# Mutational analysis of a minibinder against an Ndc10 domain-containing protein

Target, an Ndc10 domain-containing protein from Penicillium: MQQASSIALGTTRADLAGFAMEQYLQWNQMKRTHNFFPHGTSFIPTWLLRYNIIERMGVARPPFSALIVLLNQYQDIPLVNQFIFPELMAMKNRALDLDRHALYSYCEQLISWEEEI

Starting binder: SDDDEELEELLKELKRFRRRVRQFIRILEADKDQFEDTFSKMVKAAPKTAEDAKAWKKVLKKTKREFDKQIDILKDIAEELKEMIEEVEELLAE

This is the structural model for those sequences.
């Protein structure tokens, strides 16, 4: 009886782990392409929504690591290569202390850039 | 018997859970390697001094350690599941 109750909890945790794994994959493999994000759908708001989901599940990357994944897809624009990435590199070890608010702030800068063009 | 049937279902569910945890570990390990590749490419594209390059390698190492902390937690869970599996297998062998 006690072991059967532990397995009911373990089965629920296995299903949640599978869901978390799938959400992490969907988030980490998002690509910034026009065909992947139809007209009227912004890439970064969707990316942030999925990041928030995996963060609530406890499986998200730290904000700095997440930000680098995002910036790789924006590395060719002046905002990123002339301002954001140099700023991050100047922080050195302190970049590891970036929090969720800083991640969202960088995302807002990218969203504003996309809306201007 | 009914008890053996319950233990066999318990065993199946423990093994399923451990497989899923181990799959997630493999995904995170591959993702850590992808991060290293991505970060290294961005650093190579930026103008830098030798001192900057050394500092960025330290940042990379510390970020990989953050991945390792998450992976270690999952490895501990998988080990706990392995121990539970062995206990159930012993009960079925009686």
């Amino acid at each position: 009886m006690q072991q059967a109750s532990s397995i009911a909890l373990g089965t629920t945790r296995a299903d949640l782990a599978g869901f978390a794994m799938e959400q992490y994959l969907q988030w980490n493999q998002m690509k910034r392409t026009h065909n992947f994000f139809p007209h009227g759908t912004s890439f970064i708001p969707t990316w942030l929504l999925r990041y928030n989901i995996i963060e609530r599940m406890g499986v998200a990357r730290p904000p700095f690591s997440a930000l680098i994944v995002l910036l790789n897809q924006y590395q060719d624009i002046p905002l990123v290569n002339q301002f954001i990435f140099p700023e991050l590199m100047a922080m050195k070890n302190r970049a590891l202390d970036l929090d969720r608010h800083a991640l969202y702030s960088y995302c807002e800068q990218l969203i504003s850039w996309e809306e201007e063009i | 018997s009914d008890d053996d049937e319950e233990l066999e279902e318990l065993l199946k569910e423990l093994k399923r859970f451990r497989r899923r945890v181990r799959q997630f570990i493999r995904i995170l390990e591959a993702d850590k390697d992808q991060f290293e590749d991505t970060f290294s490419k961005m650093v190579k594209a930026a103008p830098k001094t030798a001192e900057d390059a050394k500092a960025w390698k330290k940042v990379l190492k510390k970020t990989k350690r953050e991945f390792d902390k998450q992976i270690d937690i999952l490895k501990d869970i998988a080990e706990e599941l392995k121990e539970m599996i062995e206990e159930v297998e012993e009960l079925l062998a009686e």

All structures here are computed, and every binding outcome is a prediction drawn from a modeled interface rather than a measurement.

## The polar center and its flanks

Trial 1 introduces D31Y/W56I/E66V into the starting binder, the first parent. Binder Asp31 hydrogen-bonds to target Tyr24 and Asn28 and forms a salt bridge with target Arg61. Trp56 rests on target Met89, and Glu66 grazes target Pro62. The variant is a poorer predicted binder and is dropped. It has no reliable pose, so the loss of the aspartate network is only a plausible cause.

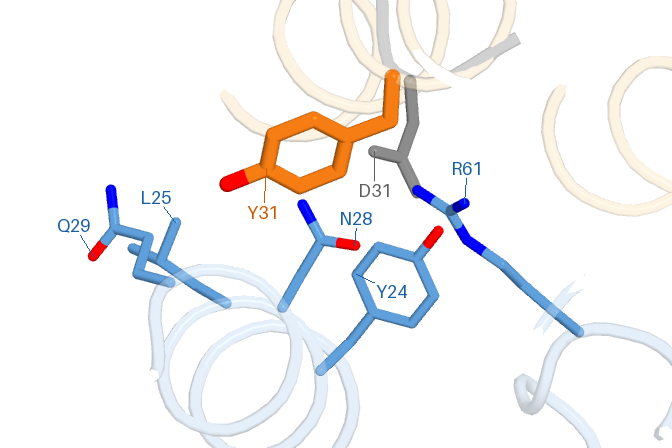
D31Y near target Tyr24, Asn28 and Arg61, with the old side chain gray, the new one orange and target residues blue. These views use one predicted model apiece and draw its polar contacts as dashes; the text follows the consensus of the predictions, so the two can differ.

In trial 2, R20L/F39K/V59A/F67M, binder Arg20 starts out bonded to the backbone of target Ala14. Phe39 and Val59 share target Phe64, and Phe67 lies against target Arg61. The set is predicted to diminish binding and is discarded. No dependable pose emerges, perhaps because Lys39 brings charge into a nonpolar patch.

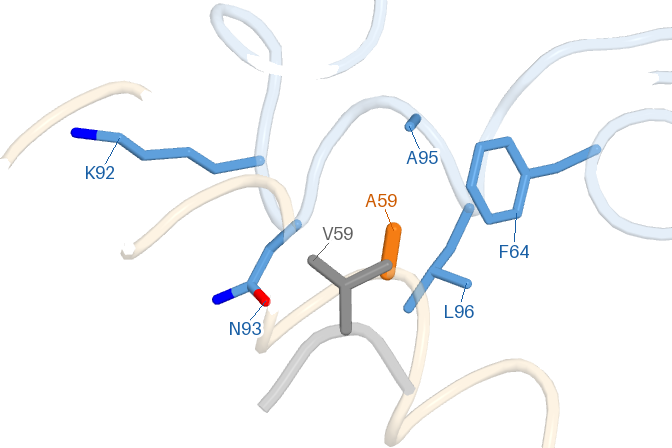
V59A, overlaid on the parent's pose, near target Phe64, Lys92 and Leu96.

Trial 3, L10K/R16E/A55V/F67V, replaces residues touching target Ile7, Asp15, Lys92 and Arg61, respectively. It scores below the parent, which stays. The binder cannot be placed confidently; turning the salt bridge to target Asp15 into a pairing of two acids may contribute.

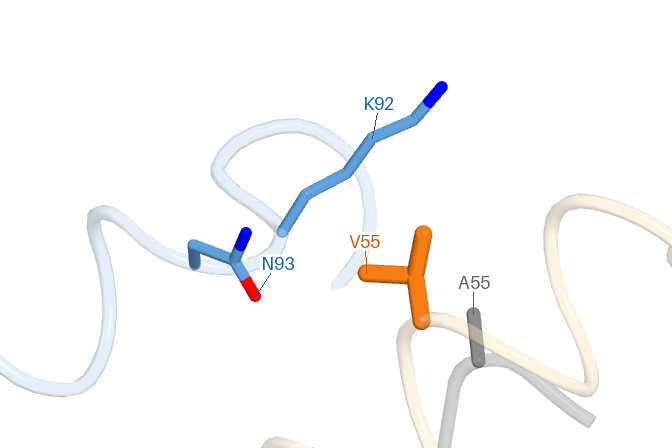
A55V beside target Lys92 and Asn93.

Trial 4 makes L14F/V59A/E66Q. Binder Leu14 has no stable target contact, Val59 meets target Phe64, Lys92 and Leu96, and Glu66 brushes target Pro62. The combination is predicted to boost binding and becomes the parent. Binder Gln66 and Thr63 now settle on target Pro62, and Gln34 hydrogen-bonds to target Arg61, although Asp31 loses target Asn28. Ala59 gives up target Lys92, and Phe14 finds no steady partner. Closer packing on the proline may help, but no mutation is isolated.

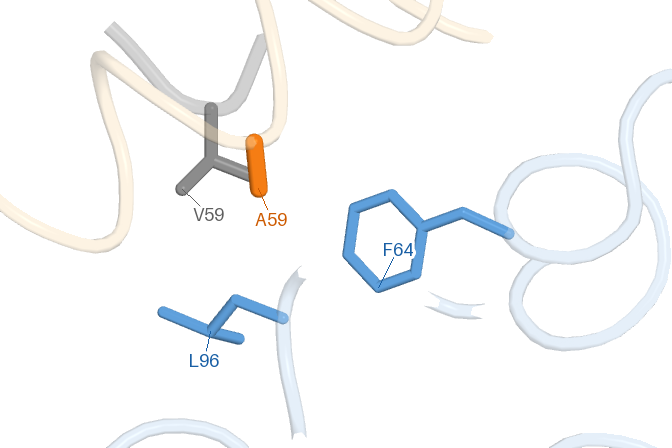
V59A near target Phe64 and Leu96, with the old binder overlaid on the new pose.

## The hydrophobic patches

Trial 5, F39L, shrinks a first-helix residue lying on target Phe64 and Ile68. The mutation is predicted to be harmless but is not adopted. Leu39 holds only target Phe64, suggesting that a smaller hydrophobe suffices.

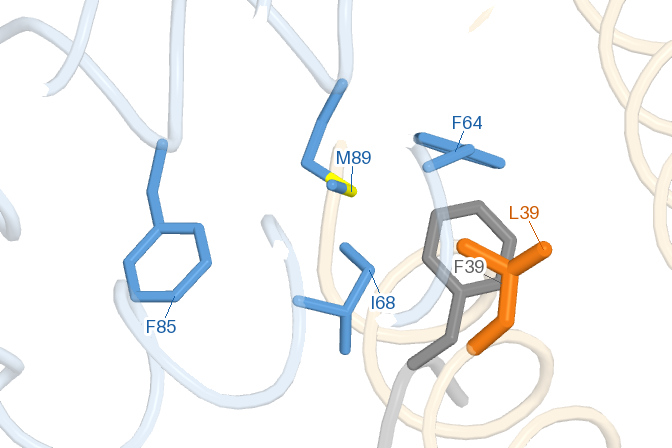
F39L among target Phe64, Ile68, Phe85 and Met89.

Trial 6 applies R16Y/R20Q/F24L to the first helix. Binder Arg16 pairs with target Asp15, Arg20 touches target Gly18, and Phe24 covers target Ala20, Met21, Tyr24 and Val59. The variant scores far below the parent and is rejected. Its pose is uncertain, though removal of the well-surrounded ring is a reasonable suspect.

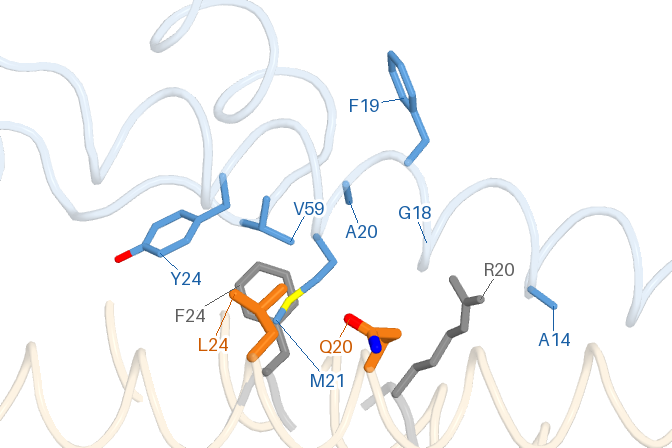
F24L and R20Q near target Gly18, Met21, Tyr24 and Val59.

Trial 7, W56L, alters the second-helix residue resting on target Met89. It is expected to reduce affinity and is not kept. Leu56 merely skims target Leu88, so an aromatic ring probably reaches the methionine better.

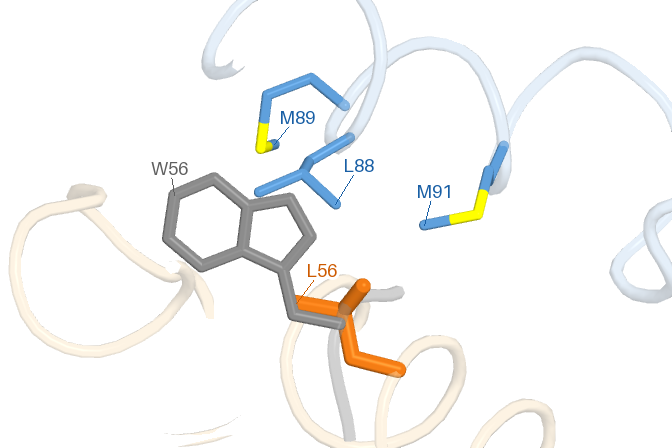
W56L beside target Leu88, Met89 and Met91.

Trial 8 combines M42F/A45K/W56Y/Q70L. Binder Met42 contacts target Ile68, Leu71, Asn72 and Phe85, while Ala45 has no steady partner. Trp56 touches target Met89, and Gln70 bonds to the backbone of target Ala60. The result is a better predicted binder and the next parent. Phe42 adds target Val80 and Asn81, Lys45 also reaches that asparagine, Tyr56 spans target Phe85 and Met89, and Leu70 leans on target Val59. Broader packing likely outweighs the lost hydrogen bond, with the credit belonging to the set.

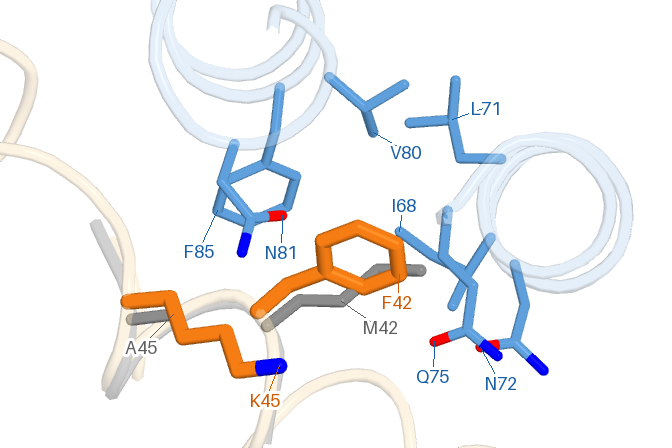
M42F and A45K near target Ile68, Leu71, Val80, Asn81 and Phe85.

Trial 9, F42Y, adds a hydroxyl to the ring nestled among target Ile68, Leu71, Val80 and Phe85. This is predicted to be very harmful, and phenylalanine stays. No trustworthy pose remains; the largely nonpolar pocket presumably lacks room or a bonding partner for the hydroxyl.

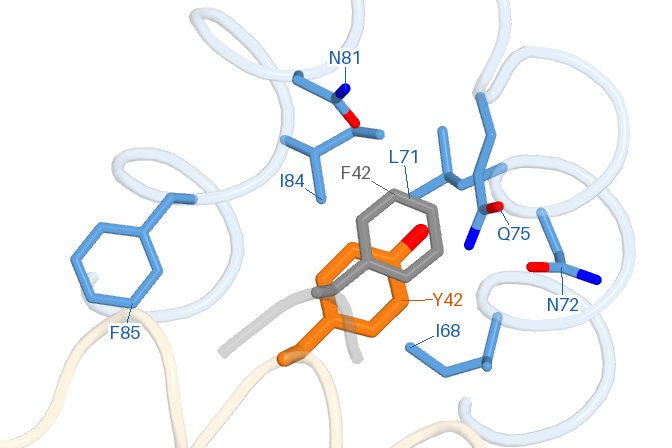
F42Y among target Ile68, Leu71, Asn72 and Phe85.

## The rim and the helical faces

Trial 10 makes D31N/F42L/P47G/E51K. Binder Asp31 bonds with target Tyr24, Asn28 and Arg61, and Phe42 fills its pocket. Loop residue Pro47 touches target Gln82 and Pro86, and Glu51 hydrogen-bonds to target Ala90 and Asn93. The variant scores below the parent and is set aside. In a shifted pose, Asn31 loses the salt bridge and target Asn28, Leu42 loses target Val80 and Asn81, and Gly47 and Lys51 disengage. New contacts elsewhere apparently cannot compensate.

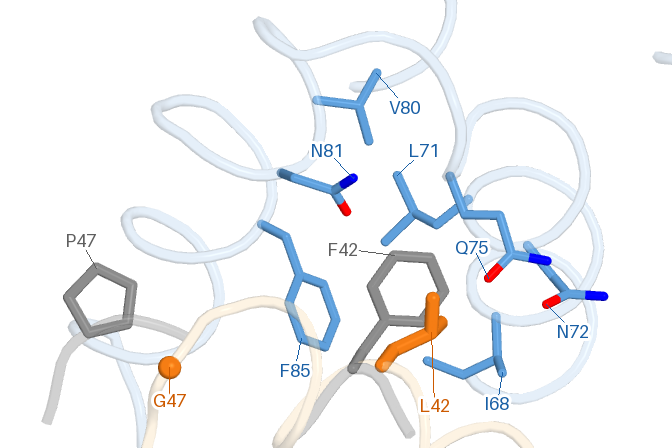
F42L and P47G with target Ile68, Val80, Asn81 and Phe85.

In trial 11, R16E/F17N/F67K, binder Arg16 initially pairs with target Asp15. Phe17 covers target Arg13, Ala14 and Ala17, and Phe67 meets target Arg61, Pro62 and Ser65. A much poorer predicted binder results, and the parent stands. With no reliable pose, charge repulsion and the loss of two rings are only likely explanations.

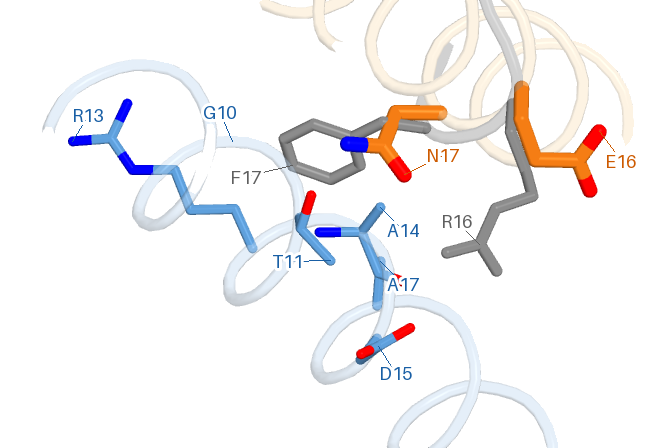
F17N and R16E, overlaid on the parent's pose, near target Arg13, Ala14, Asp15 and Ala17.

Trial 12 introduces F24M/I27F/F39W/Y56L. Binder Phe24 and Ile27 share target Met21 and Tyr24, while Phe39 and Tyr56 share target Phe85 and Met89. The set is expected to reduce affinity sharply and is dropped. Its placement is unresolved. Leucine at 56 was already unfavorable alone, and larger rings at 27 and 39 may crowd the interface.

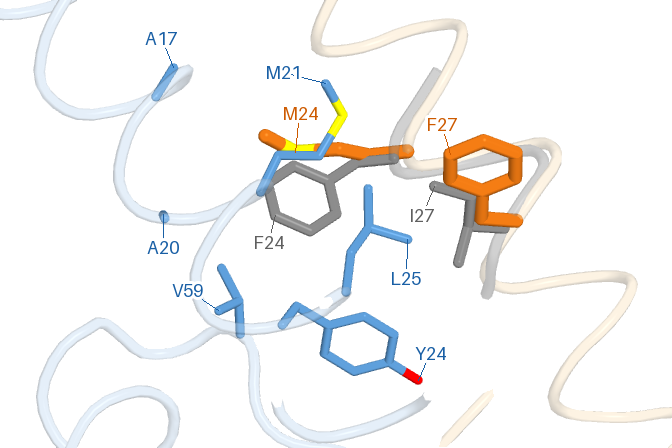
F24M and I27F, overlaid on the parent's pose, near target Met21, Tyr24 and Leu25.

Trial 13, F17D/Q66L/L70W, changes the ring over target Ala14 and Ala17 and the residues on target Pro62 and Val59. It scores far below the parent, which is retained. The model finds no convincing pose, possibly because aspartate suits the alanine surface poorly or tryptophan is too bulky for the target loop.

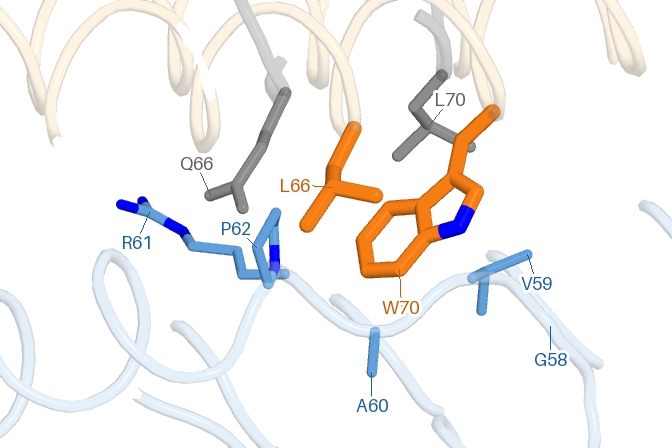
L70W and Q66L along target Val59, Ala60, Arg61 and Pro62.

Trial 14 applies F24N/F35H/F42L/A55S. Binder Phe24 lies on target Met21 and Tyr24, Phe35 and Phe42 both touch target Ile68, and Ala55 grazes target Met89 and Asn93. These mutations are predicted to diminish binding greatly and are discarded. No pose is dependable, but replacing three phenylalanines probably strips both hydrophobic patches.

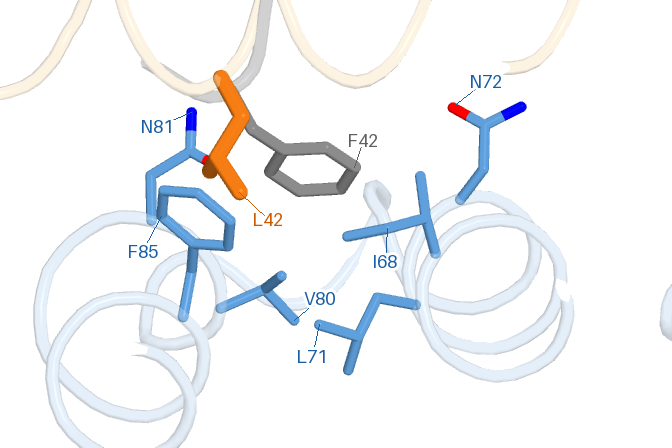
F42L, overlaid on the parent's pose, among target Ile68, Leu71 and Phe85.

Trial 15, L74F, enlarges a second-helix residue with no stable target contact. It is predicted to be helpful and is carried forward. Phe74 reaches target Met21 and Val59, apparently extending the nonpolar interface. The pose shifts, bringing binder Phe14 onto target Ile7 and Phe17 onto target Gly18 and Met21, while Arg16 loses its salt bridge.

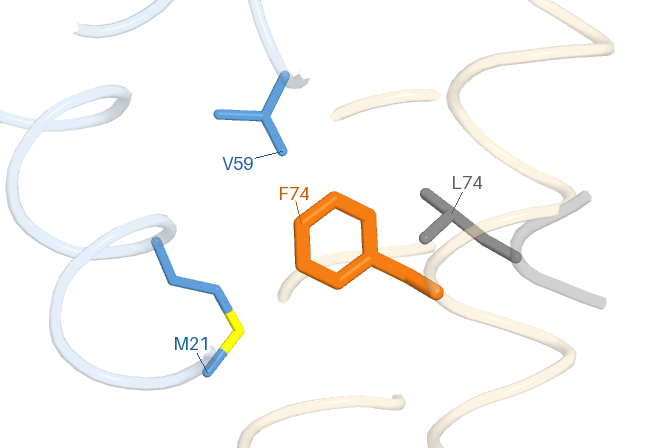
L74F beside target Met21 and Val59.

Trial 16 makes R20E/T38L/Y56F. Binder Arg20 brushes target Gly18 and Met21, Thr38 meets target Ile68 and Asn72, and Tyr56 hydrogen-bonds to the backbone of target Met89. The variant scores level with the parent, which stays. Glu20 remains marginal, Leu38 keeps the same partners, and Phe56 retains packing against target Met89 and Met91. The ring thus seems to matter more than its hydroxyl.

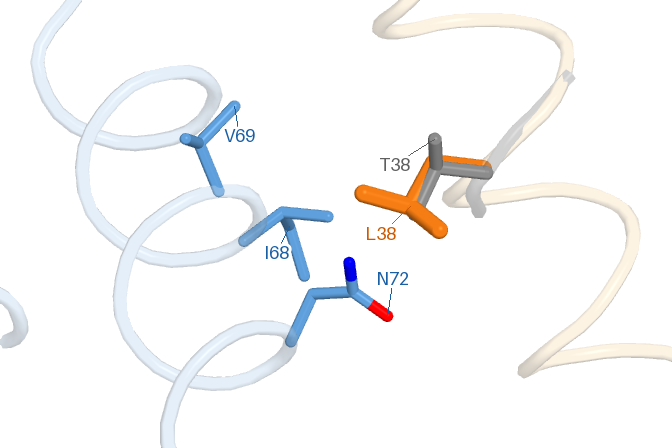
T38L near target Ile68, Val69 and Asn72.

Trial 17 combines D31E/V43T/F74W/E80R. Binder Asp31 holds its polar network, Val43 skims target Met89, Phe74 touches target Met21 and Val59, and Glu80 pairs with target Arg13. Expected affinity is essentially unchanged, so the parent remains. Glu31 preserves the side-chain bonds, Thr43 stays peripheral, and Trp74 adds target Ala17 and Ala20. Arg80, however, faces a like charge, so gains and losses may cancel.

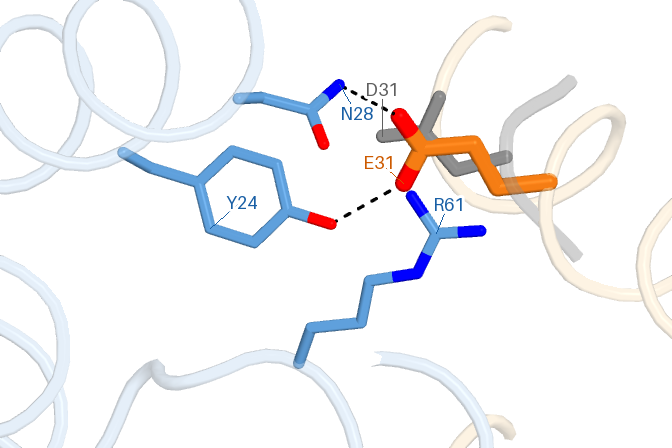
D31E with target Tyr24, Asn28 and Arg61.

Trial 18, M84L, replaces a second-helix methionine resting on target Gly10. It is predicted to be harmless and is not adopted. Leu84 makes no steady contact, suggesting that this edge interaction contributes little.

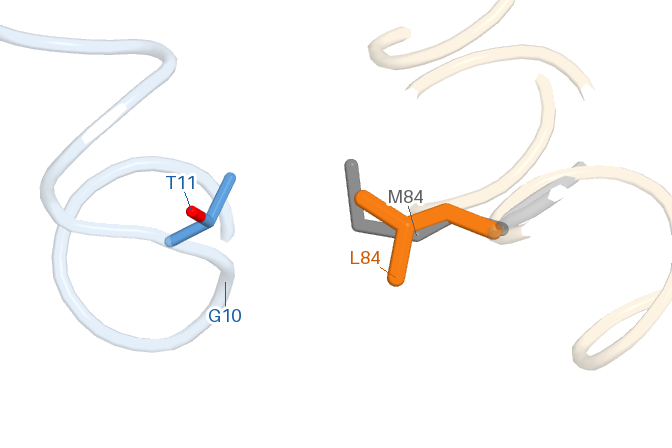
M84L near target Gly10 and Thr11.

## The whole interface

The best design comes from trial 15, carries L14F/M42F/A45K/W56Y/V59A/E66Q/Q70L/L74F, and is a far better predicted binder than the start, with a confidently modeled interface.

Final binder: SDDDEELEELLKEFKRFRRRVRQFIRILEADKDQFEDTFSKFVKKAPKTAEDAKAYKKALKKTKRQFDKLIDIFKDIAEELKEMIEEVEELLAE

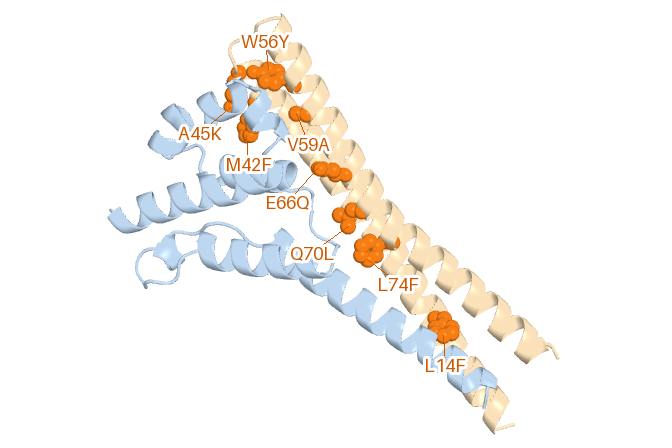
The final complex, with the target pale blue, the binder pale orange and side chains that differ from the start as orange spheres.

The predictions favor two aromatic-rich patches around a polar anchor. In one, binder Phe17, Phe24 and Phe74 surround target Met21, with Leu70 on target Val59. In the other, binder Phe35, Phe39 and Phe42 gather on target Ile68. Position 42 does best with phenylalanine, 39 tolerates leucine, and 56 prefers an aromatic ring against target Met89. Between the patches, an acid at binder position 31 engages target Tyr24, Asn28 and Arg61, while Gln66 and Phe67 cover target Pro62.

Single mutations argue against tyrosine at binder position 42 and leucine at 56. Less certainly, because the changes came in groups, the predictions also disfavor removing the charge at 31 or placing polar or charged side chains at 17, 24, 35, 39 and 67.